# Replacements in an antibody Fv against DNA topoisomerase IV

The target is DNA topoisomerase IV from Flavobacteriaceae, possibly a single domain of it.

Target sequence: MSFKEGHFKTYLGERKDSSNLYRTKDLQIEYYRNQTDTFHIHWISNFEYELLKVNPKSKLDSIPFKVRITAIKNNYYKFRGAYQGSDFIQTGTTHIIQE

Starting Fv, with heavy (H:) and light (L:) chains each numbered sequentially: VH: EVQLQQSGPELVKPGASVKMSCKASGYTFTIFFMHWVKQKPGQGLEWIGYIDPSDGYTKYNEKFKGKATLTSDKSSSTAYMELSSLTSEDSAVYYCARGLTFAYWGQGTLVTVSA VL: DIVMTQSPATLSVTPGDRVSLSCRASQSILIPLHWYRQKSHESPRLLIKYATKLRSGIPSRFSGSGSGSDFTLSINSVEPEDVGVYYCQNGNYYPWTFGSGTKLEIK

The two are predicted to dock like this:
């Protein structure tokens, strides 16, 4: 529930830098460095969602990125994500931020 | 309570530089970007750029590259902006503002460039 | 750079009036469009984020609508405290840009 809308930070893998997110029911806006990207977000369940870039600019952008939440803590979750059809798994954490 | 406290007004001569500060309190300084915004007297708002205090990354509006330099100090929770080679066009109030949606603003620093 | 065009430049109203302030982007910015009010001698104050989300603590008489390139801030019954200059802001594509403002005043 608290992870479906609002402001978040995401850390990929063991990286120390983060992206900032704003989520609505159907969109996720991501801010990283000099880029802003918007994705359709579709929740398959309380623990699984997929992202598809609104204005894709490459073949990869046109492939859904599927995310599975693997652990939930008080103010963050751990996840595993992959592009549909890929065997590369991206892990990370997403943290609630009170703007 | 979140507060952004900016340094006091500056009266400076053309060609000089000025460095102003924005001290943050009431939150973890490194979590949010710090943005800077210019407002000339009686005019609208112009975005200058931001700094990410967590790693020092900066992004500038191209109009302000070479004019403004953004830095921060984690230990004092303070963001800084330096304006160089001042001209009368730099006379304005300069605000710091936190985050992606500017929910919190400093009170502004008035810079007056006068011969 | 995305140009944000606000209209009208000045809006003179009577308390209780319903008003709408227009903001148009020169190209689509999707939903990161934010509205601020600035009263005389004060810092801007965020009213609405992402086109439609009212900031906590802002009176419910304020609302926002639109997406893409055409956005509206509405006040359904103006109060005297609502006087000030209203700015919209592109919060999507860099550089972030503000509209020139709509001044709301009481007759």
């Amino acid at each position: 529930m608290s992870f479906k809308e609002g402001h978040f930070k995401t850390y990929l893998g063991e990286r120390k830098d983060s992206s900032n997110l704003y989520r609505t029911k159907d969109l996720q806006i991501e801010y990283y460095r000099n880029q802003t990207d918007t994705f359709h977000i579709h929740w398959i369940s309380n623990f699984e969602y997929e992202l598809l870039k609104v204005n894709p600019k490459s073949k990869l952008d046109s492939i859904p990125f599927k995310v599975r939440i693997t652990a939930i803590k008080n103010n963050y979750y751990k996840f595993r994500g992959a592009y549909q059809g890929s065997d590369f798994i991206q892990t990370g954490t997403t943290h609630i931020i009170q703007e | 309570e979140v507060q952004l406290q900016q340094s006091g007004p500056e009266l400076v001569k053309p060609g000089a530089s000025v460095k102003m500060s924005c001290k943050a309190s009431g939150y973890t300084f490194t979590i949010f970007f710090m943005h800077w915004v210019k407002q000339k007297p009686g005019q609208g708002l112009e975005w200058i750029g931001y700094i990410d205090p967590s790693d020092g990354y900066t992004k500038y509006n191209e109009k302000f590259k070479g004019k403004a330099t953004l830095t921060s100090d984690k230990s004092s929770s303070t963001a800084y902006m330096e304006l160089s080679s001042l001209t009368s066009e730099d006379s304005a109030v300069y605000y710091c503002a936190r985050g992606l949606t500017f929910a919190y603003w400093g009170q502004g620093t008035l810079v007056t460039v006068s011969a | 750079d995305i140009v944000m065009t606000q209209s009208p430049a000045t809006l003179s109203v009577t308390p209780g009036d319903r008003v709408s302030l227009s903001c148009r982007a020169s190209q689509s910015i999707l939903i990161p469009l934010h509205w601020y009010r600035q009263k005389s001698h004060e810092s801007p104050r965020l009213l609405i984020k992402y086109a439609t989300k009212l900031r906590s603590g802002i009176p419910s008489r304020f609302s926002g609508s639109g997406s893409g390139s055409d956005f509206t801030l509405s006040i359904n019954s103006v109060e005297p405290e609502d006087v000030g200059v209203y700015y919209c802001q592109n919060g999507n594509y860099y550089p972030w840009t503000f509209g020139s403002g709509t001044k709301l005043e009481i007759k």

All structures and binding effects described here are computed predictions, not measurements.

## H:Leu100→Asn / L:Tyr50→Arg / L:Gly91→Leu

All three positions meet target Tyr31. H:Leu100 in CDR-H3 packs against it and makes a backbone hydrogen bond to target Glu99, while L:Gly91 in CDR-L3 only grazes it. L:Tyr50 in CDR-L2 hydrogen-bonds to it and rests against target Tyr22 and Ile29.

Predicted affinity is far lower, so the starting design remains the reference. The candidate has no reliable modelled pose. Polar groups may suit this aromatic patch poorly, but the replacements cannot be judged separately.

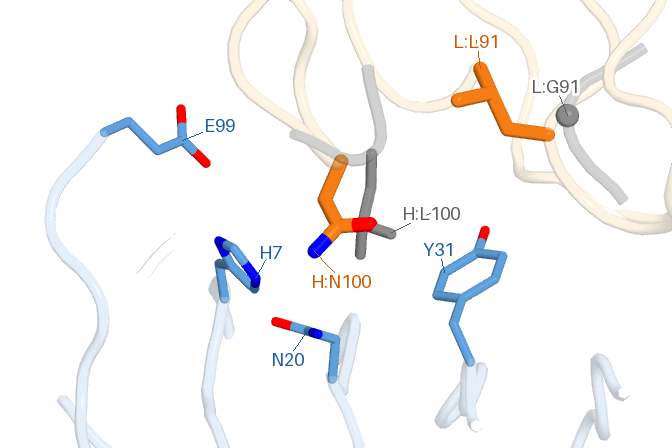
H:Leu100→Asn and L:Gly91→Leu near target His7, Asn20, Tyr31 and Glu99, with old side chains gray, new ones orange and target residues blue. Only one of the repeated predictions is pictured each time, with dashes for its possible hydrogen bonds; only those that persist from model to model count as bonds in the text.

## H:Leu100→Ile / H:Thr101→Val / L:Leu30→Ile

H:Leu100 contacts target Tyr31 and Glu99, and its neighbor H:Thr101 also hydrogen-bonds to Glu99. L:Leu30 in CDR-L1 leans on target Thr38.

This candidate is predicted to bind better and becomes the reference. H:Ile100 packs against target Asn20 as well as Tyr31, H:Val101 scarcely reaches Glu99, and L:Ile30 keeps the Thr38 contact. Both hydrogen bonds to Glu99 are absent from this model, so broader packing at H:100 may be compensating, though no replacement is isolated.

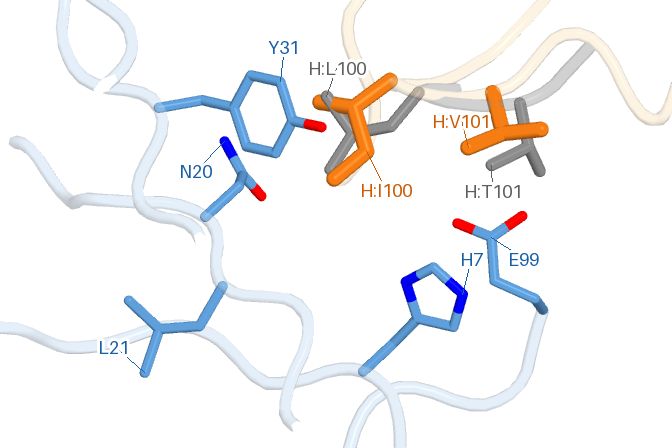
H:Leu100→Ile and H:Thr101→Val with target His7, Asn20, Leu21, Tyr31 and Glu99.

## H:Tyr57→Asp

H:Tyr57 in CDR-H2 lies against target Arg33.

The candidate is inferior by the score and is dropped. Despite its complementary charge, H:Asp57 forms no salt bridge and hardly meets the arginine. A broad ring probably covers that long side chain in a way a short carboxylate cannot.

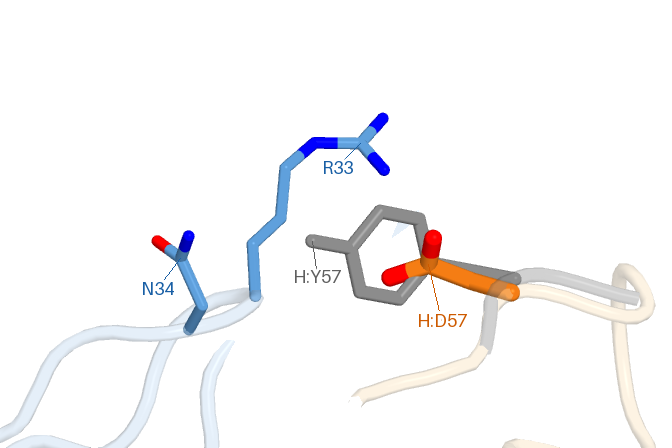
H:Tyr57→Asp beside target Arg33 and Asn34.

## H:Ile31→Thr / H:Ala103→Tyr / L:Tyr94→Leu

H:Ile31 in CDR-H1 packs against target Lys9 and Ile97, with a backbone hydrogen bond to Lys9. H:Ala103 in CDR-H3 has no consistent target contact, and L:Tyr94 in CDR-L3 rests on target Asn34.

Predicted affinity is much lower, and the reference stands. H:Thr31 keeps both Lys9 interactions but loses Ile97, H:Tyr103 reaches target Glu99, and L:Leu94 still meets Asn34. These modest changes do not explain so large a fall.

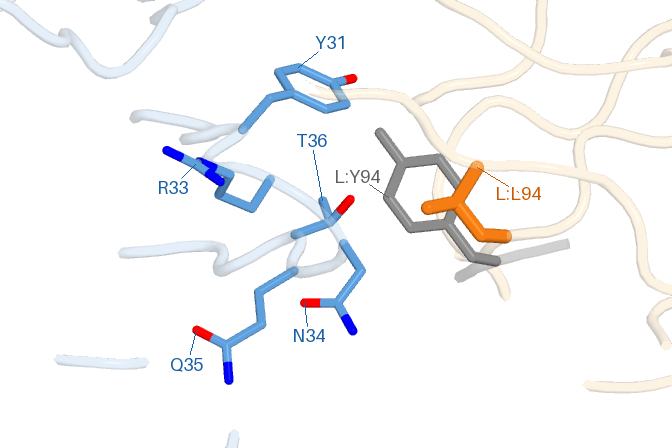
L:Tyr94→Leu with target Tyr31, Arg33, Asn34, Gln35 and Thr36.

## L:Tyr50→His / L:Tyr94→Arg

L:Tyr50 contacts target Tyr22, Ile29 and Tyr31, while L:Tyr94 packs on target Asn34.

The pair is predicted to bind far worse and is not kept. No dependable pose emerges. Histidine lacks tyrosine's reach, and L:Arg94 could bring positive charge near target Arg33; either might contribute.

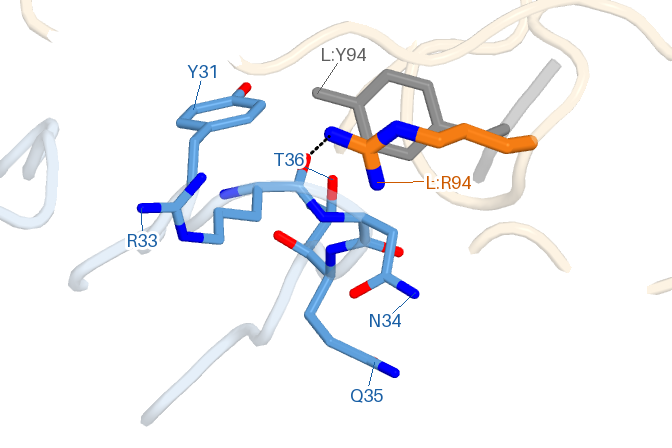
L:Tyr94→Arg with target Tyr31, Arg33, Asn34, Gln35 and Thr36.

## H:Tyr50→Lys / L:Tyr50→Ser

H:Tyr50 in CDR-H2 hydrogen-bonds to the backbone of target Arg33. L:Tyr50 spans target Tyr22, Ile29 and Tyr31.

By the score this candidate is far inferior, leaving the reference unchanged. Its placement on the target is uncertain. Serine is probably too small to cover the aromatic patch, and lysine may be repelled by Arg33.

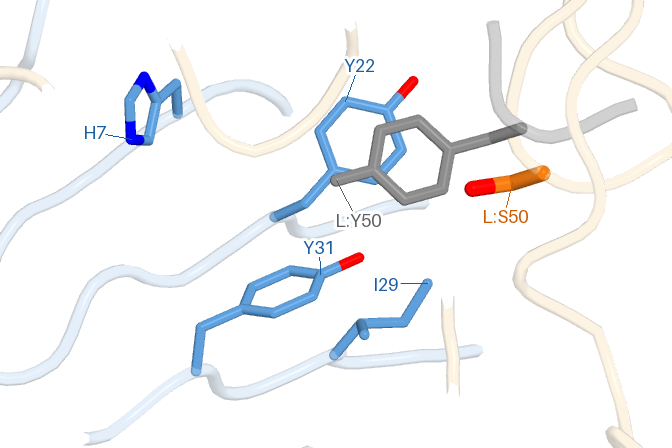
L:Tyr50→Ser with target His7, Tyr22, Ile29 and Tyr31.

## H:Tyr104→Trp / L:Ile30→Leu

H:Tyr104 in CDR-H3 brushes target Glu99. L:Ile30, which here reverts to its starting identity, packs against target Thr38.

Predicted affinity is about the same, and neither replacement is adopted. Both new residues repeat the old contacts. L:30 appears to accept either isomer, suggesting that the earlier gain came mainly from the CDR-H3 pair.

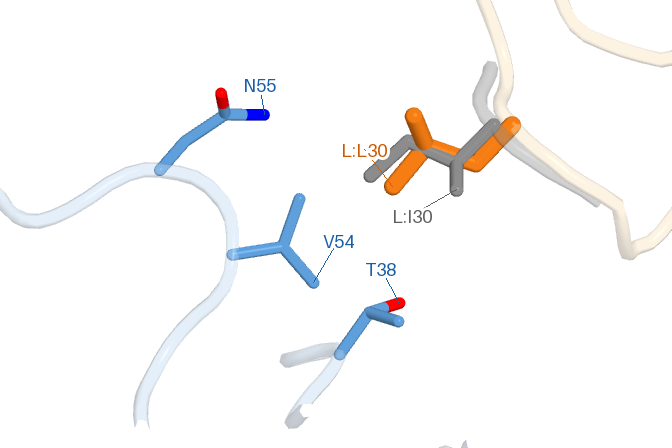
L:Ile30→Leu near target Thr38, Val54 and Asn55.

## H:Asp55→Tyr / H:Arg98→His / H:Tyr104→Asn

In the reference, H:Asp55 in CDR-H2 makes only slight contact with target Asp17 and Arg33. In CDR-H3, H:Arg98 grazes target Gln98 and Glu99, and H:Tyr104 grazes Glu99.

The candidate is predicted to bind much worse and is discarded. The model cannot place it with confidence, which the loss of such light contacts hardly explains. The original charges may matter at a distance, or the residues at the base of CDR-H3 may support its shape.

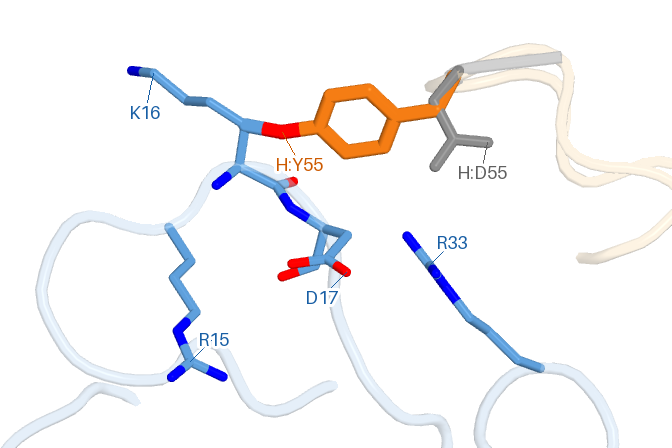
H:Asp55→Tyr with target Arg15, Lys16, Asp17 and Arg33.

## H:Phe33→Pro

H:Phe33 in CDR-H1 sits just within reach of target Asn20.

Predicted affinity is higher, making this the new reference. H:Pro33 touches Asn20 just as lightly, so contacts do not account for the gain. Proline may stiffen the loop, or removing the bulky phenyl group may let neighbors settle.

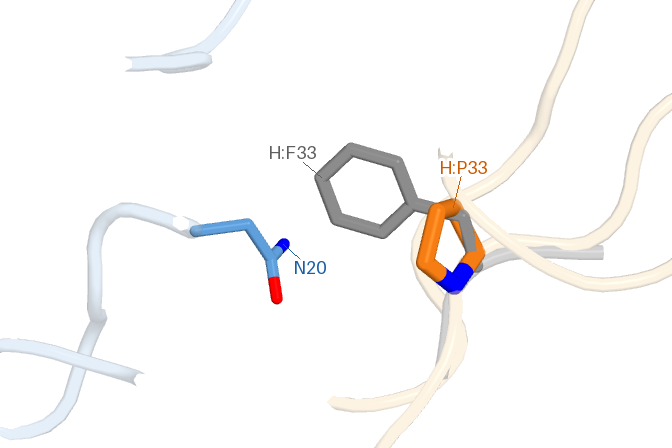
H:Phe33→Pro beside target Asn20.

## H:Ile100→His / L:Trp96→Phe

H:Ile100 now packs against target His7, Asn20 and Tyr31. L:Trp96 in CDR-L3 also presses on Tyr31.

This combination is predicted to bind worse and is set aside. H:His100 trades His7 for target Tyr22, and L:Phe96 still meets Tyr31. Elsewhere, H:Arg98 and L:Lys53 gain salt bridges to target Glu99 and Glu5, respectively, and the L:Gly91 backbone hydrogen-bonds to Tyr31. However, L:Ile31 loses target Ile29, and L:Lys49 loses both its Tyr22 contact and its Glu99 salt bridge. The new polar links apparently do not repay these losses and the reduced nonpolar surface around Tyr31.

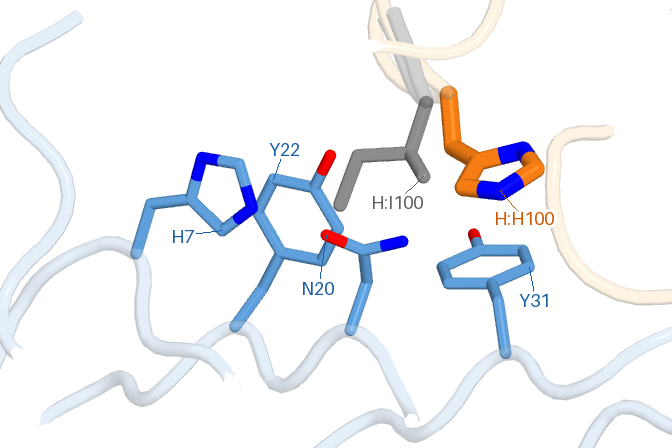
H:Ile100→His among target His7, Asn20, Tyr22 and Tyr31.

## H:Tyr50→Glu / H:Ile100→Tyr

H:Tyr50 hydrogen-bonds to the target Arg33 backbone, and H:Ile100 sits among target His7, Asn20 and Tyr31.

The result is far inferior by the score, so the reference is retained. H:Glu50 finds no steady partner. H:Tyr100 packs against Asn20 and Tyr31 and hydrogen-bonds to Asn20, but loses His7. H:Phe32 also leaves His7, and L:Tyr94 leaves target Gln35. An unpaired carboxylate, an oversized ring at H:100, or both could be responsible.

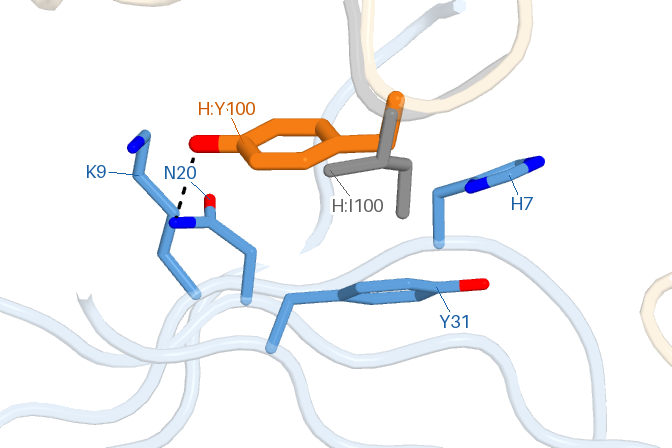
H:Ile100→Tyr with target His7, Lys9, Asn20 and Tyr31.

## L:Pro32→Ser / L:Gly91→Val

L:Pro32 in CDR-L1 packs against target Ile29, and L:Gly91 has only glancing contact with target Tyr31.

The candidate is predicted to bind better and takes over as the reference. L:Ser32 lightly touches both residues, while the L:Val91 backbone hydrogen-bonds to Tyr31. H:Phe32 shifts from target His7 to Gln98, and H:Arg98 gains hydrogen bonds to the backbone of target Gln98 and Glu99. The L:Lys49 salt bridge to Glu99 and the L:Asn92 backbone bond to target Thr36 disappear. The pair seems to reseat the Fv, so the benefit may be spread across both chains.

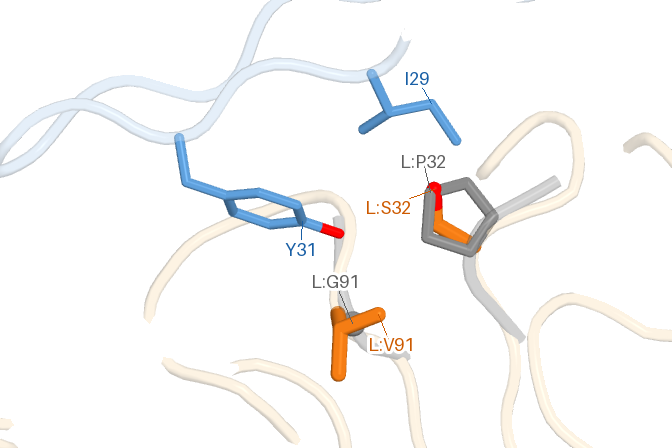
L:Pro32→Ser and L:Gly91→Val next to target Ile29 and Tyr31.

## H:Val101→Tyr / L:Lys53→Ile

H:Val101 skims target His7 and Glu99, and L:Lys53 in CDR-L2 skims target Tyr22.

Predicted affinity is essentially unchanged, and the reference stays. Both new side chains pack against Tyr22, and H:Tyr101 also packs against and hydrogen-bonds to Glu99. H:Ile31, H:Phe32 and H:Ile100 gain contacts with target Ile97, His7 and Tyr22, respectively. Against that, H:Phe32 leaves target Gln98, and H:Arg98 loses its bonds to the Gln98 and Glu99 backbone. Gains and losses plausibly cancel.

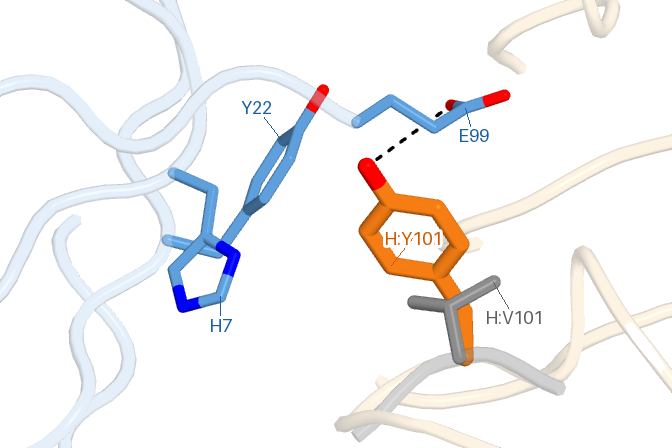
H:Val101→Tyr with target His7, Tyr22 and Glu99.

## H:Tyr57→Phe

H:Tyr57 rests on target Arg33, and this replacement removes only its hydroxyl.

The candidate is level with the reference by the score and is not carried forward. H:Phe57 keeps the Arg33 contact. Together with the aspartate result, this suggests that the ring is what matters.

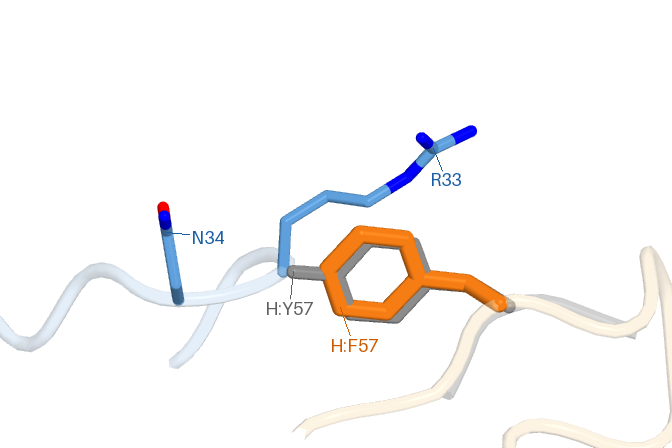
H:Tyr57→Phe beside target Arg33 and Asn34.

## H:Val101→Lys

H:Val101 lies at the edge of target His7 and Glu99.

With lysine, predicted affinity is lower, and the reference holds. H:Lys101 packs against Glu99 and forms a salt bridge with it. However, H:Phe32 moves from target Gln98 and Glu99 to His7, and H:Arg98 loses its bond to the Gln98 backbone. Like tyrosine, lysine seems to engage Glu99 at its neighbors' expense, here with too little in return.

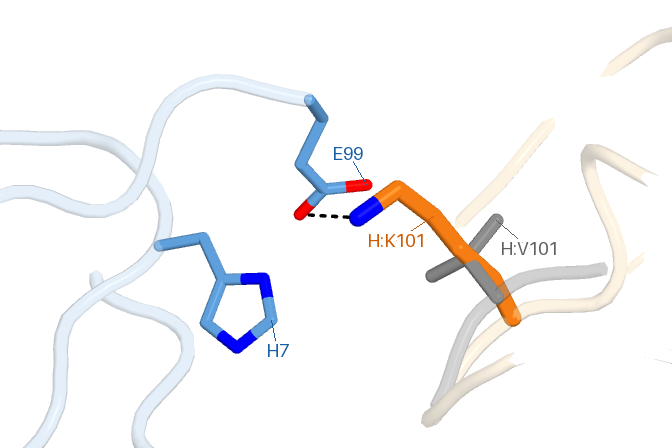
H:Val101→Lys near target His7 and Glu99.

## The resulting design and what the predictions favor

The best design carries H:Phe33→Pro / H:Leu100→Ile / H:Thr101→Val / L:Leu30→Ile / L:Pro32→Ser / L:Gly91→Val. It is predicted to bind far better than the start, with a confidently modelled interface.

Final sequence: VH: EVQLQQSGPELVKPGASVKMSCKASGYTFTIFPMHWVKQKPGQGLEWIGYIDPSDGYTKYNEKFKGKATLTSDKSSSTAYMELSSLTSEDSAVYYCARGIVFAYWGQGTLVTVSA VL: DIVMTQSPATLSVTPGDRVSLSCRASQSIIISLHWYRQKSHESPRLLIKYATKLRSGIPSRFSGSGSGSDFTLSINSVEPEDVGVYYCQNVNYYPWTFGSGTKLEIK

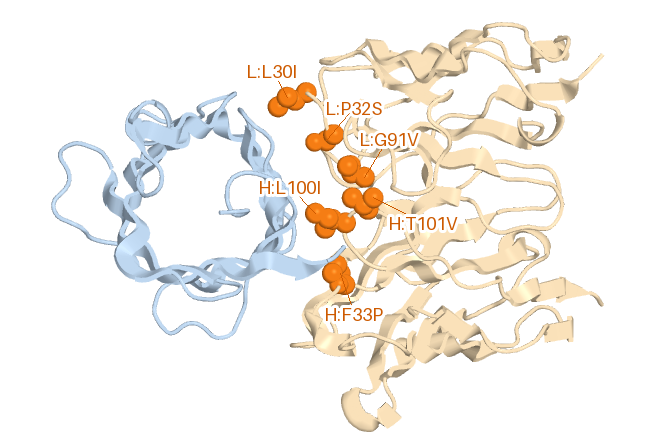
The final complex, with the target pale blue, the binder pale orange and side chains that differ from the start as orange spheres.

The predictions favor nonpolar and aromatic cover around target Tyr22, Leu27, Ile29 and Tyr31. H:Ile100, L:Ile31, L:Tyr50 and L:Trp96 provide it, while L:Tyr50 and the L:Val91 backbone hydrogen-bond to Tyr31. Every candidate that replaces L:Tyr50, or puts Asn, His or Tyr at H:100, is predicted to bind worse, though each carries other replacements too.

At target Arg33, the models favor an aromatic ring at H:57, alongside the H:Tyr50 hydrogen bond and the H:Asp55 salt bridge, even though H:Asp55 also lies near the like-charged target Asp17. H:Lys59 and L:Tyr94 cover target Asn34, and H:Ile31 holds target Lys9. At target Gln98 and Glu99, a compact residue at H:101 appears to leave room for H:Phe32 and H:Arg98. Proline is favored at H:33, and either leucine or isoleucine serves at L:30.

Above all, the predictions argue against adding charge simply because an opposite charge is nearby. Aspartate at H:57 gives up packing, lysine at H:101 gains a salt bridge but disturbs its neighbors, and each alone lowers predicted affinity.